# Side-chain replacements in a minibinder against a ProQ/FINO family protein

The target was a ProQ/FINO family protein from Ancylobacter.

Target sequence: MSETAPSPVVQDPAVLERRRRAQRKRDRKRAMVVRDILAERFPRCFMPKGEPKLPLKIGIYNDIKAAAPDIGGRRLFLALRDYTTGGTYLAAMREGADRIGLDGWPDGKVSAEQAADAQRRLRGKSRRISRDNVDDQDRAA

Starting binder sequence: MSEELRAIEDYAMDQLMAARSMEEFDRVMRRLARKYGRKSPEIGRELYAFMVRDREEVEETRQFF

Structure prediction before any mutation:
Amino acid sequence: MSETAPSPVVQDPAVLERRRRAQRKRDRKRAMVVRDILAERFPRCFMPKGEPKLPLKIGIYNDIKAAAPDIGGRRLFLALRDYTTGGTYLAAMREGADRIGLDGWPDGKVSAEQAADAQRRLRGKSRRISRDNVDDQDRAA
Amino acid sequence: MSEELRAIEDYAMDQLMAARSMEEFDRVMRRLARKYGRKSPEIGRELYAFMVRDREEVEETRQFF
Repeated sequence: MSETAPSPVVQDPAVLERRRRAQRKRDRKRAMVVRDILAERFPRCFMPKGEPKLPLKIGIYNDIKAAAPDIGGRRLFLALRDYTTGGTYLAAMREGADRIGLDGWPDGKVSAEQAADAQRRLRGKSRRISRDNVDDQDRAA
Repeated sequence: MSEELRAIEDYAMDQLMAARSMEEFDRVMRRLARKYGRKSPEIGRELYAFMVRDREEVEETRQFF
């Protein structure tokens, strides 16, 4: 049993931010592992990192849980979030594009509103990447 | 973070993603927070923080998957 929790008075903003950053780093590592698994198991639906993507069926989380129940729910959520927030995925979110299920068949479409949201997110990423360009990121992902 | 809390988070995420509405989501999360809060106030507080965080993330990602 660990010692009684450290005093709450240690809620230093810098300590909290360091913990959050460490958590995000761990989450990203977990997401990358699961994304590789998804691309291997469901290659008609999930593309490898850096490859052009297809929009995903709404509800695909539950389909994956049924087909691969060994993947923990938070791990799966983080992987799907990472996959769908990437630039190659956002670029695929065009109005009227088919959404693809695990078997590679179309199931649903991207709405105009969803496409507009994806464009907005993609532009935000471009601005952020340009601003961080001076920051030595060896190879930008 | 304990392995027990991590397993609870995985289970809670499955419940969140299966929920068909945000009202159902909130009901499930309150039930879980009460259940585990009786067992440990610390776990109850962590689940509440988790609920607030993941509720927002689920809402944000509904249009994606």

All structures and binding changes described here were computed predictions, not laboratory measurements.

## The helix contacts and Phe64

The first mutant carried E57M, in helix 3 of the starting binder, where Glu57 lay against target Phe77 and formed a salt bridge with target Arg81. The change was predicted to help binding. Met57 touched both residues, and binder Thr61 gained a contact with Arg81. The salt bridge was dispensable, perhaps because methionine suited the aromatic ring and the hydrocarbon stem of the arginine. This mutant became the template, the best design so far and the base for further replacements.

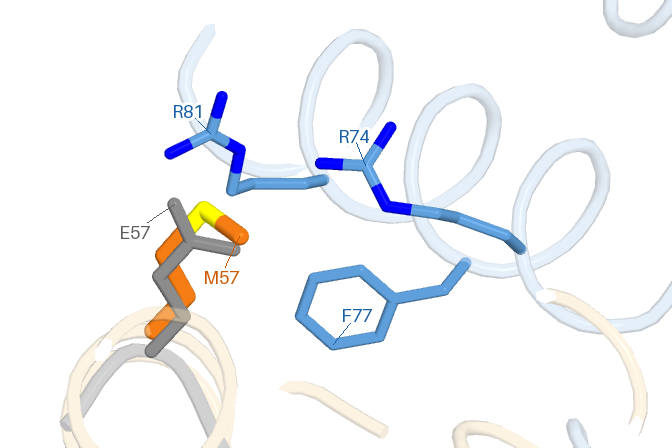
E57M beside target Arg74, Phe77 and Arg81, with the old side chain gray, the new one orange and target residues blue. Here and below, any dashes link polar atoms that lie close in one sampled model; a bond that most other predictions lack is treated as absent in the text.

R6K and E60F were made together. Binder Arg6, in helix 1, sat near the like charges of target Arg30 and Arg75, while Glu60, in helix 3, made a backbone hydrogen bond to target Arg121. The pair yielded a binder predicted to grip far less firmly than the template. It could not be placed reliably on the target, so no contacts explained the loss, and neither replacement could be singled out.

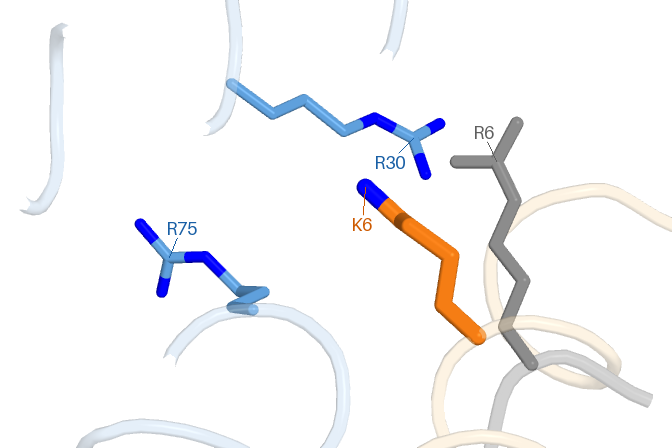
R6K near target Arg30 and Arg75.

The next mutant combined D10K and F64H. Binder Asp10, in helix 1, touched target Gly72, hydrogen-bonded to the Arg74 backbone and paired with Arg75. Binder Phe64, in helix 3, nestled among target Thr84, Tyr89, Leu90, Met93 and Arg121, with a backbone hydrogen bond to Arg99. Introducing both replacements sharply lowered predicted affinity, and no dependable binding mode emerged. Charge repulsion at position 10 and poorer nonpolar contact at position 64 were both plausible causes.

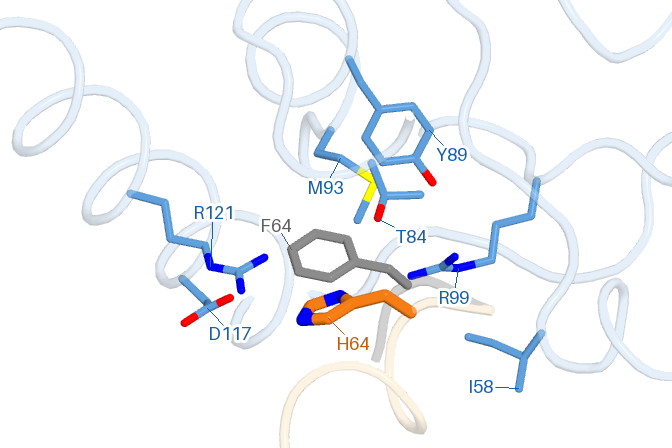
F64H among target Thr84, Tyr89, Met93 and Arg121.

F64Y added a hydroxyl to the binder ring lying in that pocket by target Tyr89 and Met93. Predicted binding stayed about level, and the template was kept. Tyr64 retained most of the packing and hydrogen-bonded to target Asp117, but lost the Leu90 contact and the Arg99 bond. The gain and the losses may have cancelled.

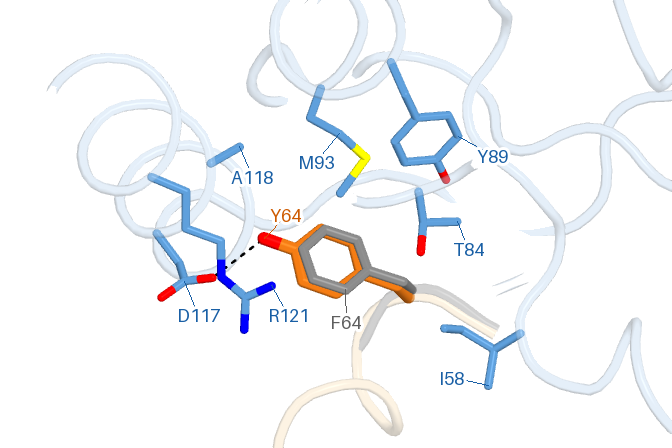
F64Y with target Tyr89, Met93, Asp117 and Arg121.

F64H alone put a smaller, more polar ring in the same pocket. Against the template, it was predicted to lose on binding. His64 only grazed its target neighbours, including Thr84, Tyr89 and Arg121, and binder Gln63 lost its hydrogen bond to target Asp117. Together with the tyrosine result, this suggested that the pocket needed a large aromatic surface.

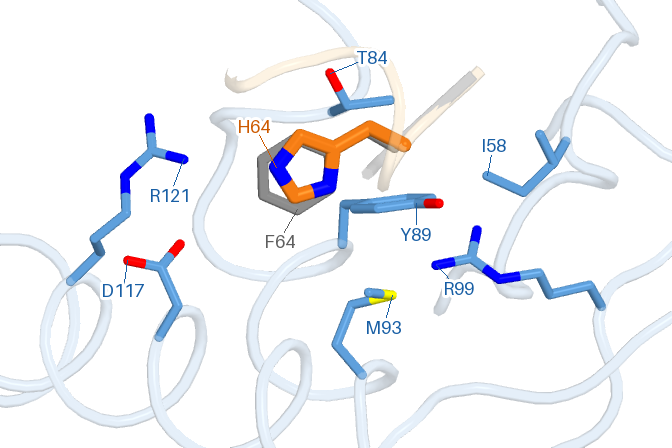
F64H with target Thr84, Tyr89, Arg99 and Asp117.

## The binder's C-terminus and the surface around target Phe77

V58T was paired with F65A. Binder Val58, in helix 3, rested on target Phe77. The binder's terminal Phe65 contacted target Phe77, Leu80, Arg81 and Thr84, and shared a main-chain hydrogen bond with Gly59. The changes were predicted to hurt binding badly, and the binder's position became uncertain. Both reduced the nonpolar surface offered to Phe77, a possible cause, though their effects could not be separated.

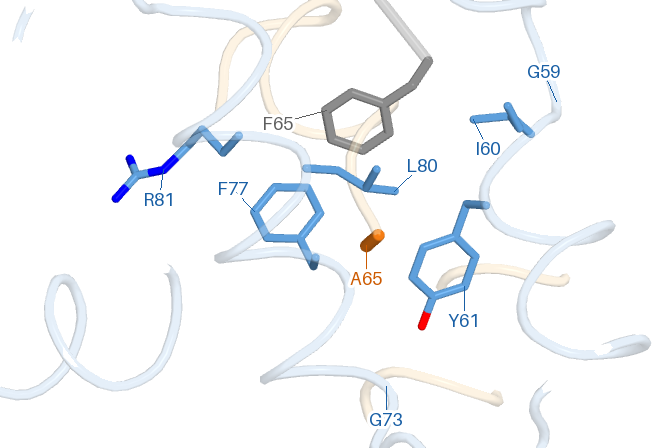
F65A, laid onto the earlier design's pose, near target Gly59, Phe77, Leu80 and Arg81.

R6D and F65Y reversed the binder's charge near target Arg30 and added a hydroxyl to the ring beside target Phe77 and Leu80. They yielded a binder expected to hold less firmly than the template. Asp6 formed salt bridges with target Arg26 and Arg30, and binder Asp10 gained a hydrogen bond to the target Arg75 backbone. Tyr65 still touched target Phe77, Leu80 and Thr84, but lost Arg81 and the Gly59 bond. The losses at the terminus apparently outweighed the new charge pairs.

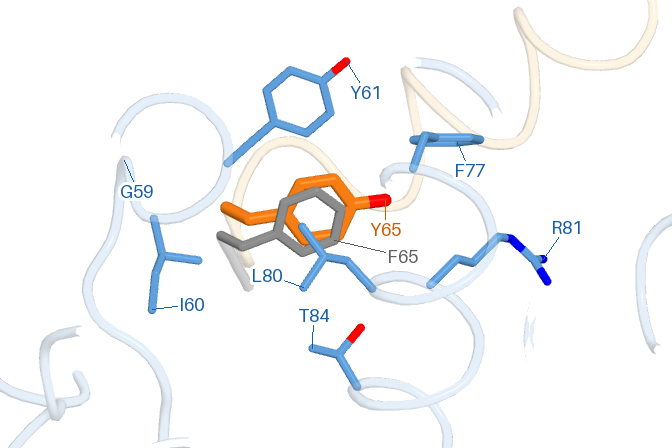
F65Y beside target Gly59, Phe77, Leu80 and Thr84.

M13V and F64V shortened two binder side chains. Met13, in helix 1, lay across target Gly73, Arg74 and Phe77, while Phe64 occupied the pocket by target Tyr89. Introducing the valines greatly lowered computed affinity and left no trustworthy arrangement of the complex. Valine may have been too short at either site, which would fit the apparent need for a large ring at position 64.

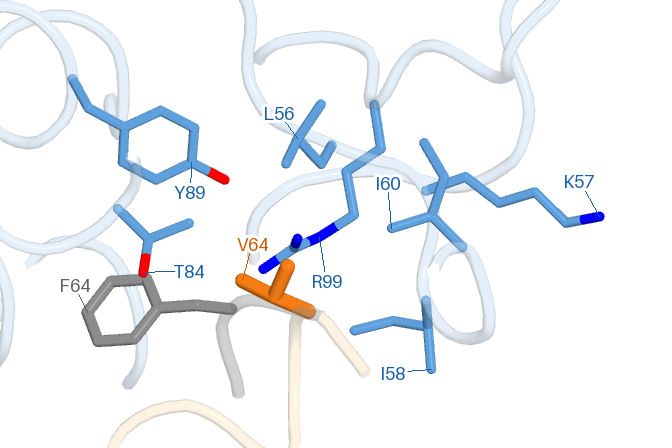
F64V near target Ile58, Thr84, Tyr89 and Arg99.

R62I came with F65H. Binder Arg62, in helix 3, only brushed target Ile58, whereas Phe65 leaned on the patch around target Phe77. Given these replacements, predicted binding dropped steeply, and the contacts could not be read with confidence. Putting a polar ring at position 65 seemed the likelier cause, but it was not tested alone.

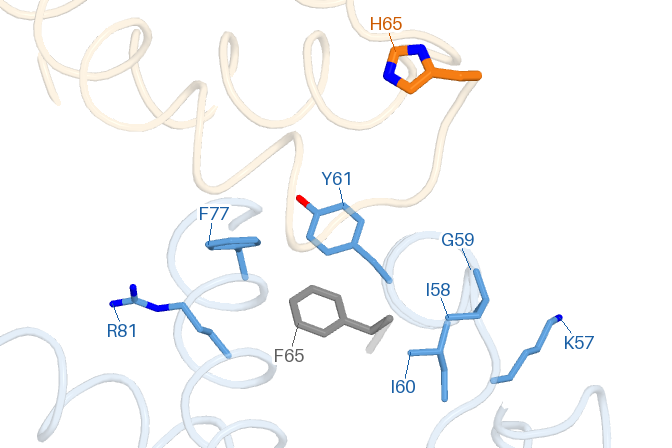
F65H, superimposed on the earlier design's pose, with target Gly59, Tyr61, Phe77 and Arg81.

D10A and F65K replaced the binder carboxylate facing target Arg74 and Arg75, and the ring facing target Phe77. Against the template, the pair was predicted to lose heavily on binding. No convincing placement was found. Alanine could not supply the side-chain bonds of aspartate, and lysine would bring positive charge near target Arg81, so either could have contributed.

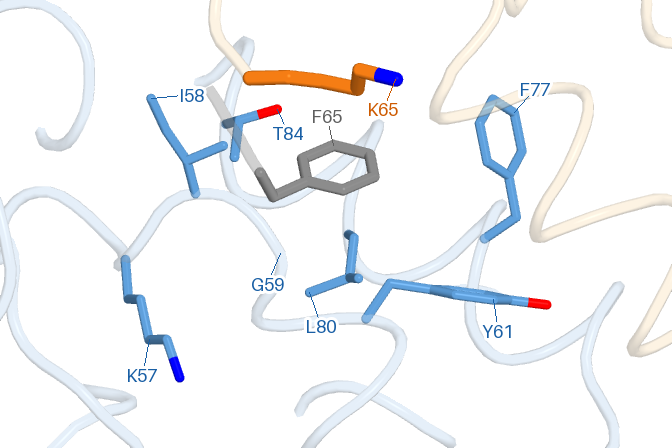
F65K near target Gly59, Phe77, Leu80 and Thr84.

F65Y was then made alone, altering only the ring that met target Phe77, Leu80, Arg81 and Thr84. The change was predicted to hurt binding severely, and the binder had no well-defined position. Unlike position 64, this site seemed unable to accommodate a hydroxyl, possibly for lack of room or of a bonding partner. The milder loss with R6D present hinted that Asp6 had partly compensated.

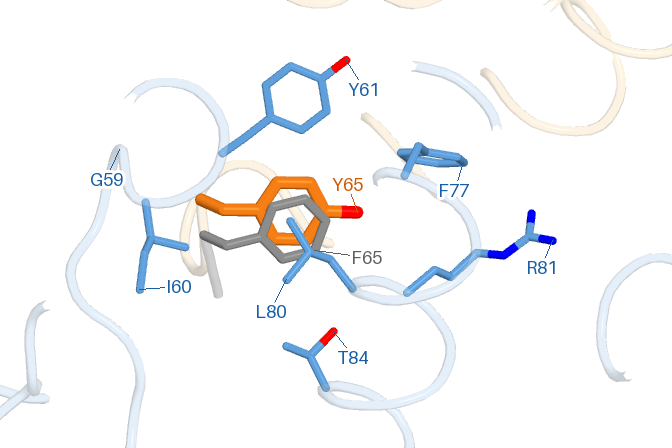
F65Y with target Phe77, Leu80, Arg81 and Thr84.

## Around target Arg121 and Arg30

E60Q removed the charge from binder Glu60, whose backbone bonded to target Arg121. It yielded a binder modelled to grip less firmly than the template. Gln60 made no persistent target contact, binder Phe64 lost its bond to target Arg99, and binder Phe65 lost touch with target Thr84. The acid's attraction to this basic region may have helped to seat the whole C-terminal end.

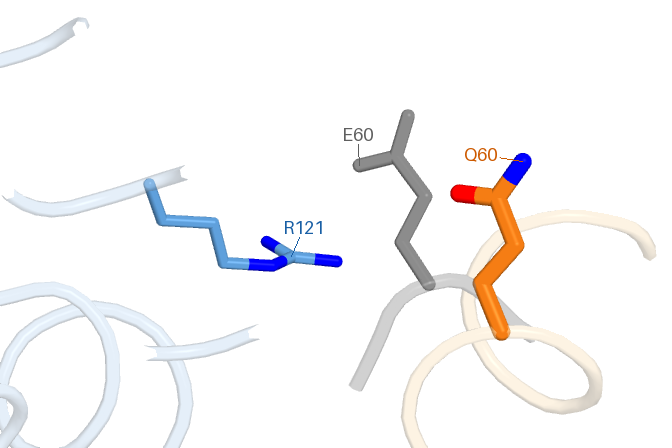
E60Q beside target Arg121.

R6Y replaced the binder's positive charge near target Arg30 and Arg75 with a neutral ring. Introducing it left predicted affinity about the same, and it was not carried forward. Tyr6 hydrogen-bonded to target Arg26 and lay against Arg30. Binder Glu9 gained a salt bridge to target Arg74, and binder Asp10 a bond to the target Arg75 backbone. However, binder Thr61 parted from target Arg81, and binder Phe64 lost its bond to target Arg99. Gains along helix 1 seemed to be offset along helix 3.

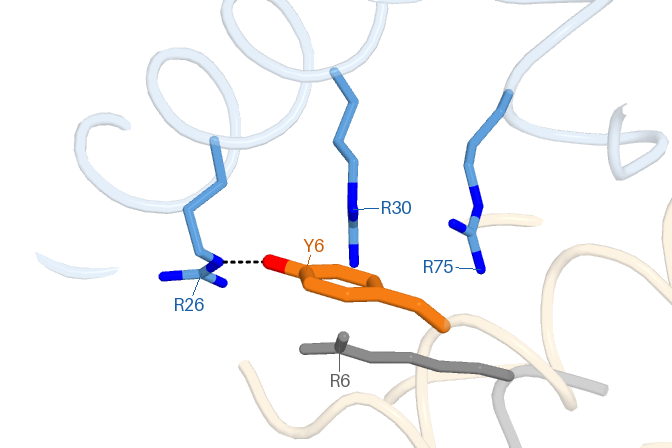
R6Y with target Arg26, Arg30 and Arg75.

## Helix 3, from target Arg74 to Asp117

F50V and V58I were combined in helix 3, where binder Phe50 touched target Arg74 and binder Val58 touched target Phe77. With these replacements, predicted binding rose greatly. Both new residues kept the same partners, while binder Asp54 gained packing against Arg74 and binder Asp10 bonded to the target Arg75 backbone. Isoleucine may have filled the space by Phe77 better, and valine may have let Arg74 settle against Asp54, but neither was tested alone. This mutant, which retained E57M, became the template.

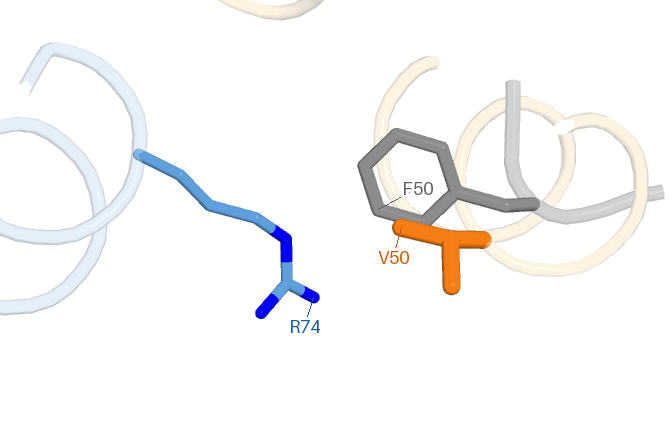
F50V beside target Arg74.

D54I and F64Y followed. Binder Asp54, in helix 3, lay against target Arg74 and formed a salt bridge with it, while Phe64 sat in the pocket by target Tyr89. Against the new template, the mutant was predicted to lose on binding. Tyr64 kept the pocket contacts and added hydrogen bonds to target Asp117 and the Ala118 backbone. Ile54 found no lasting partner, binder Val50 left Arg74, and binder Asp10 lost its bond to the target Arg75 backbone. Since F64Y had been neutral on the earlier template, the missing salt bridge was the more probable cause.

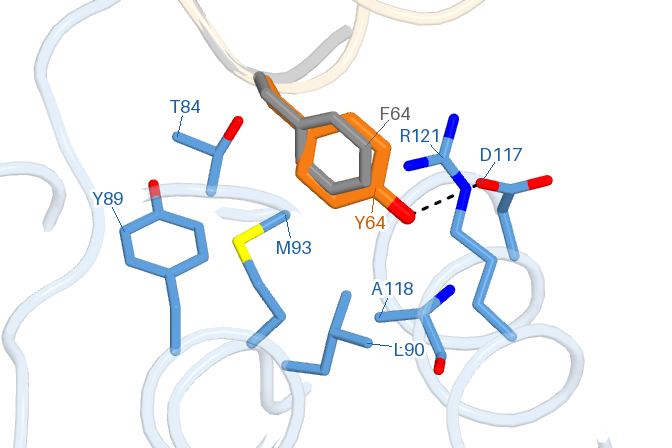
F64Y among target Tyr89, Leu90, Met93, Asp117 and Ala118.

Q63P altered the end of helix 3, where binder Gln63 touched target Gln114, hydrogen-bonded to Asp117 and bonded through its backbone to Arg99. The change was roughly neutral for predicted binding and was not adopted. Pro63 kept only the Arg99 bond, and binder Thr61 gained contact with target Phe77. The glutamine side chain appeared dispensable here, and proline was probably tolerated because little helix remained beyond it.

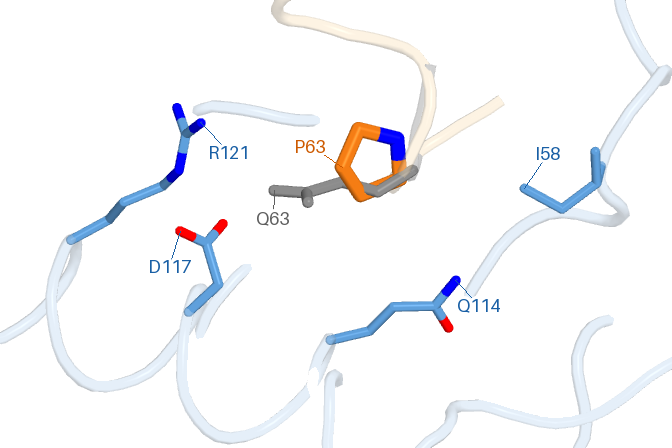
Q63P near target Ile58, Gln114 and Asp117.

## The acids facing target Lys65 and Arg74

D14K reversed a charge in helix 1, where binder Asp14 hydrogen-bonded to target Tyr61 and formed a salt bridge with Lys65. It yielded a binder predicted to hold far less firmly than the template. Lys14 made only a backbone hydrogen bond to target Asn62. Binder Asp10 now paired with Lys65 and gave up target Gly72 and the Arg74 backbone. Losing the acid, or adding repulsion from Lys65, had probably shifted helix 1.

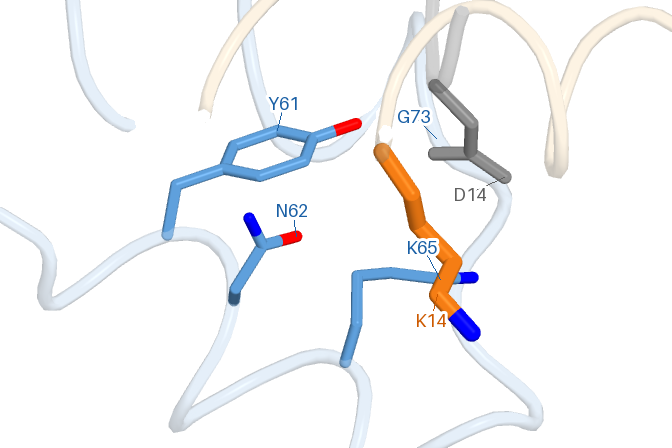
D14K with target Tyr61, Asn62 and Lys65.

D54I and Q63P together replaced the binder acid paired with target Arg74 and the glutamine reaching target Gln114 and Asp117. Introducing them lowered predicted affinity by a wide margin. Ile54 again had no stable contact, and Pro63 merely skimmed target Ile58, without the Arg99 bond. Binder Val50 lost target Arg74, and binder Asp10 lost its bond to the target Arg75 backbone. Because Q63P alone had been neutral on this template, the loss pointed to D54I, possibly aggravated by the proline.

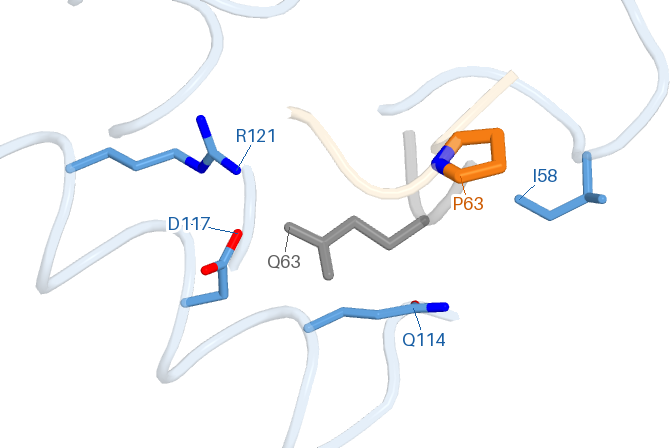
Q63P with target Ile58, Gln114, Asp117 and Arg121.

## The whole interface

The best design carried E57M, F50V and V58I, and was predicted to bind far better than the start, with a confidently modelled interface.

Final binder sequence: MSEELRAIEDYAMDQLMAARSMEEFDRVMRRLARKYGRKSPEIGRELYAVMVRDREMIEETRQFF

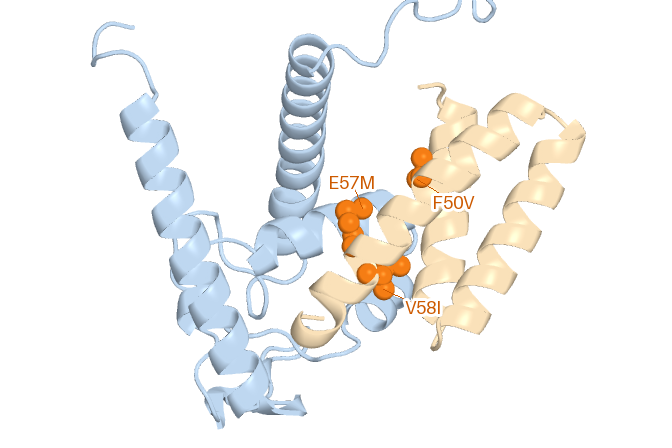
The final complex, with the target pale blue, the binder pale orange and the side chains changed by F50V, E57M and V58I as orange spheres.

The predictions favored a binder that surrounded target Phe77 with nonpolar side chains: Met13, Met17, Met57, Ile58 and Phe65. Methionine was preferred to glutamate at position 57, while Ile58 and the smaller Val50 were supported only as a pair. Position 64 called for a large aromatic ring, either phenylalanine or tyrosine, whereas position 65 fared best with phenylalanine.

Around this core, the predictions favored binder acids facing the target's basic residues: Asp14 at Lys65, Asp54 at Arg74 and Glu60 near Arg121. Binder Asp10 probably belonged with them, although it was never replaced alone. Positions 6 and 63 allowed some variation. The replacements to avoid were smaller side chains at 64, even an added hydroxyl at 65, a positive charge at 14, and loss of the acid at 54 or 60. Extra hydrogen bonds or salt bridges did not improve predicted binding when contacts of the two C-terminal phenylalanines were lost along the way.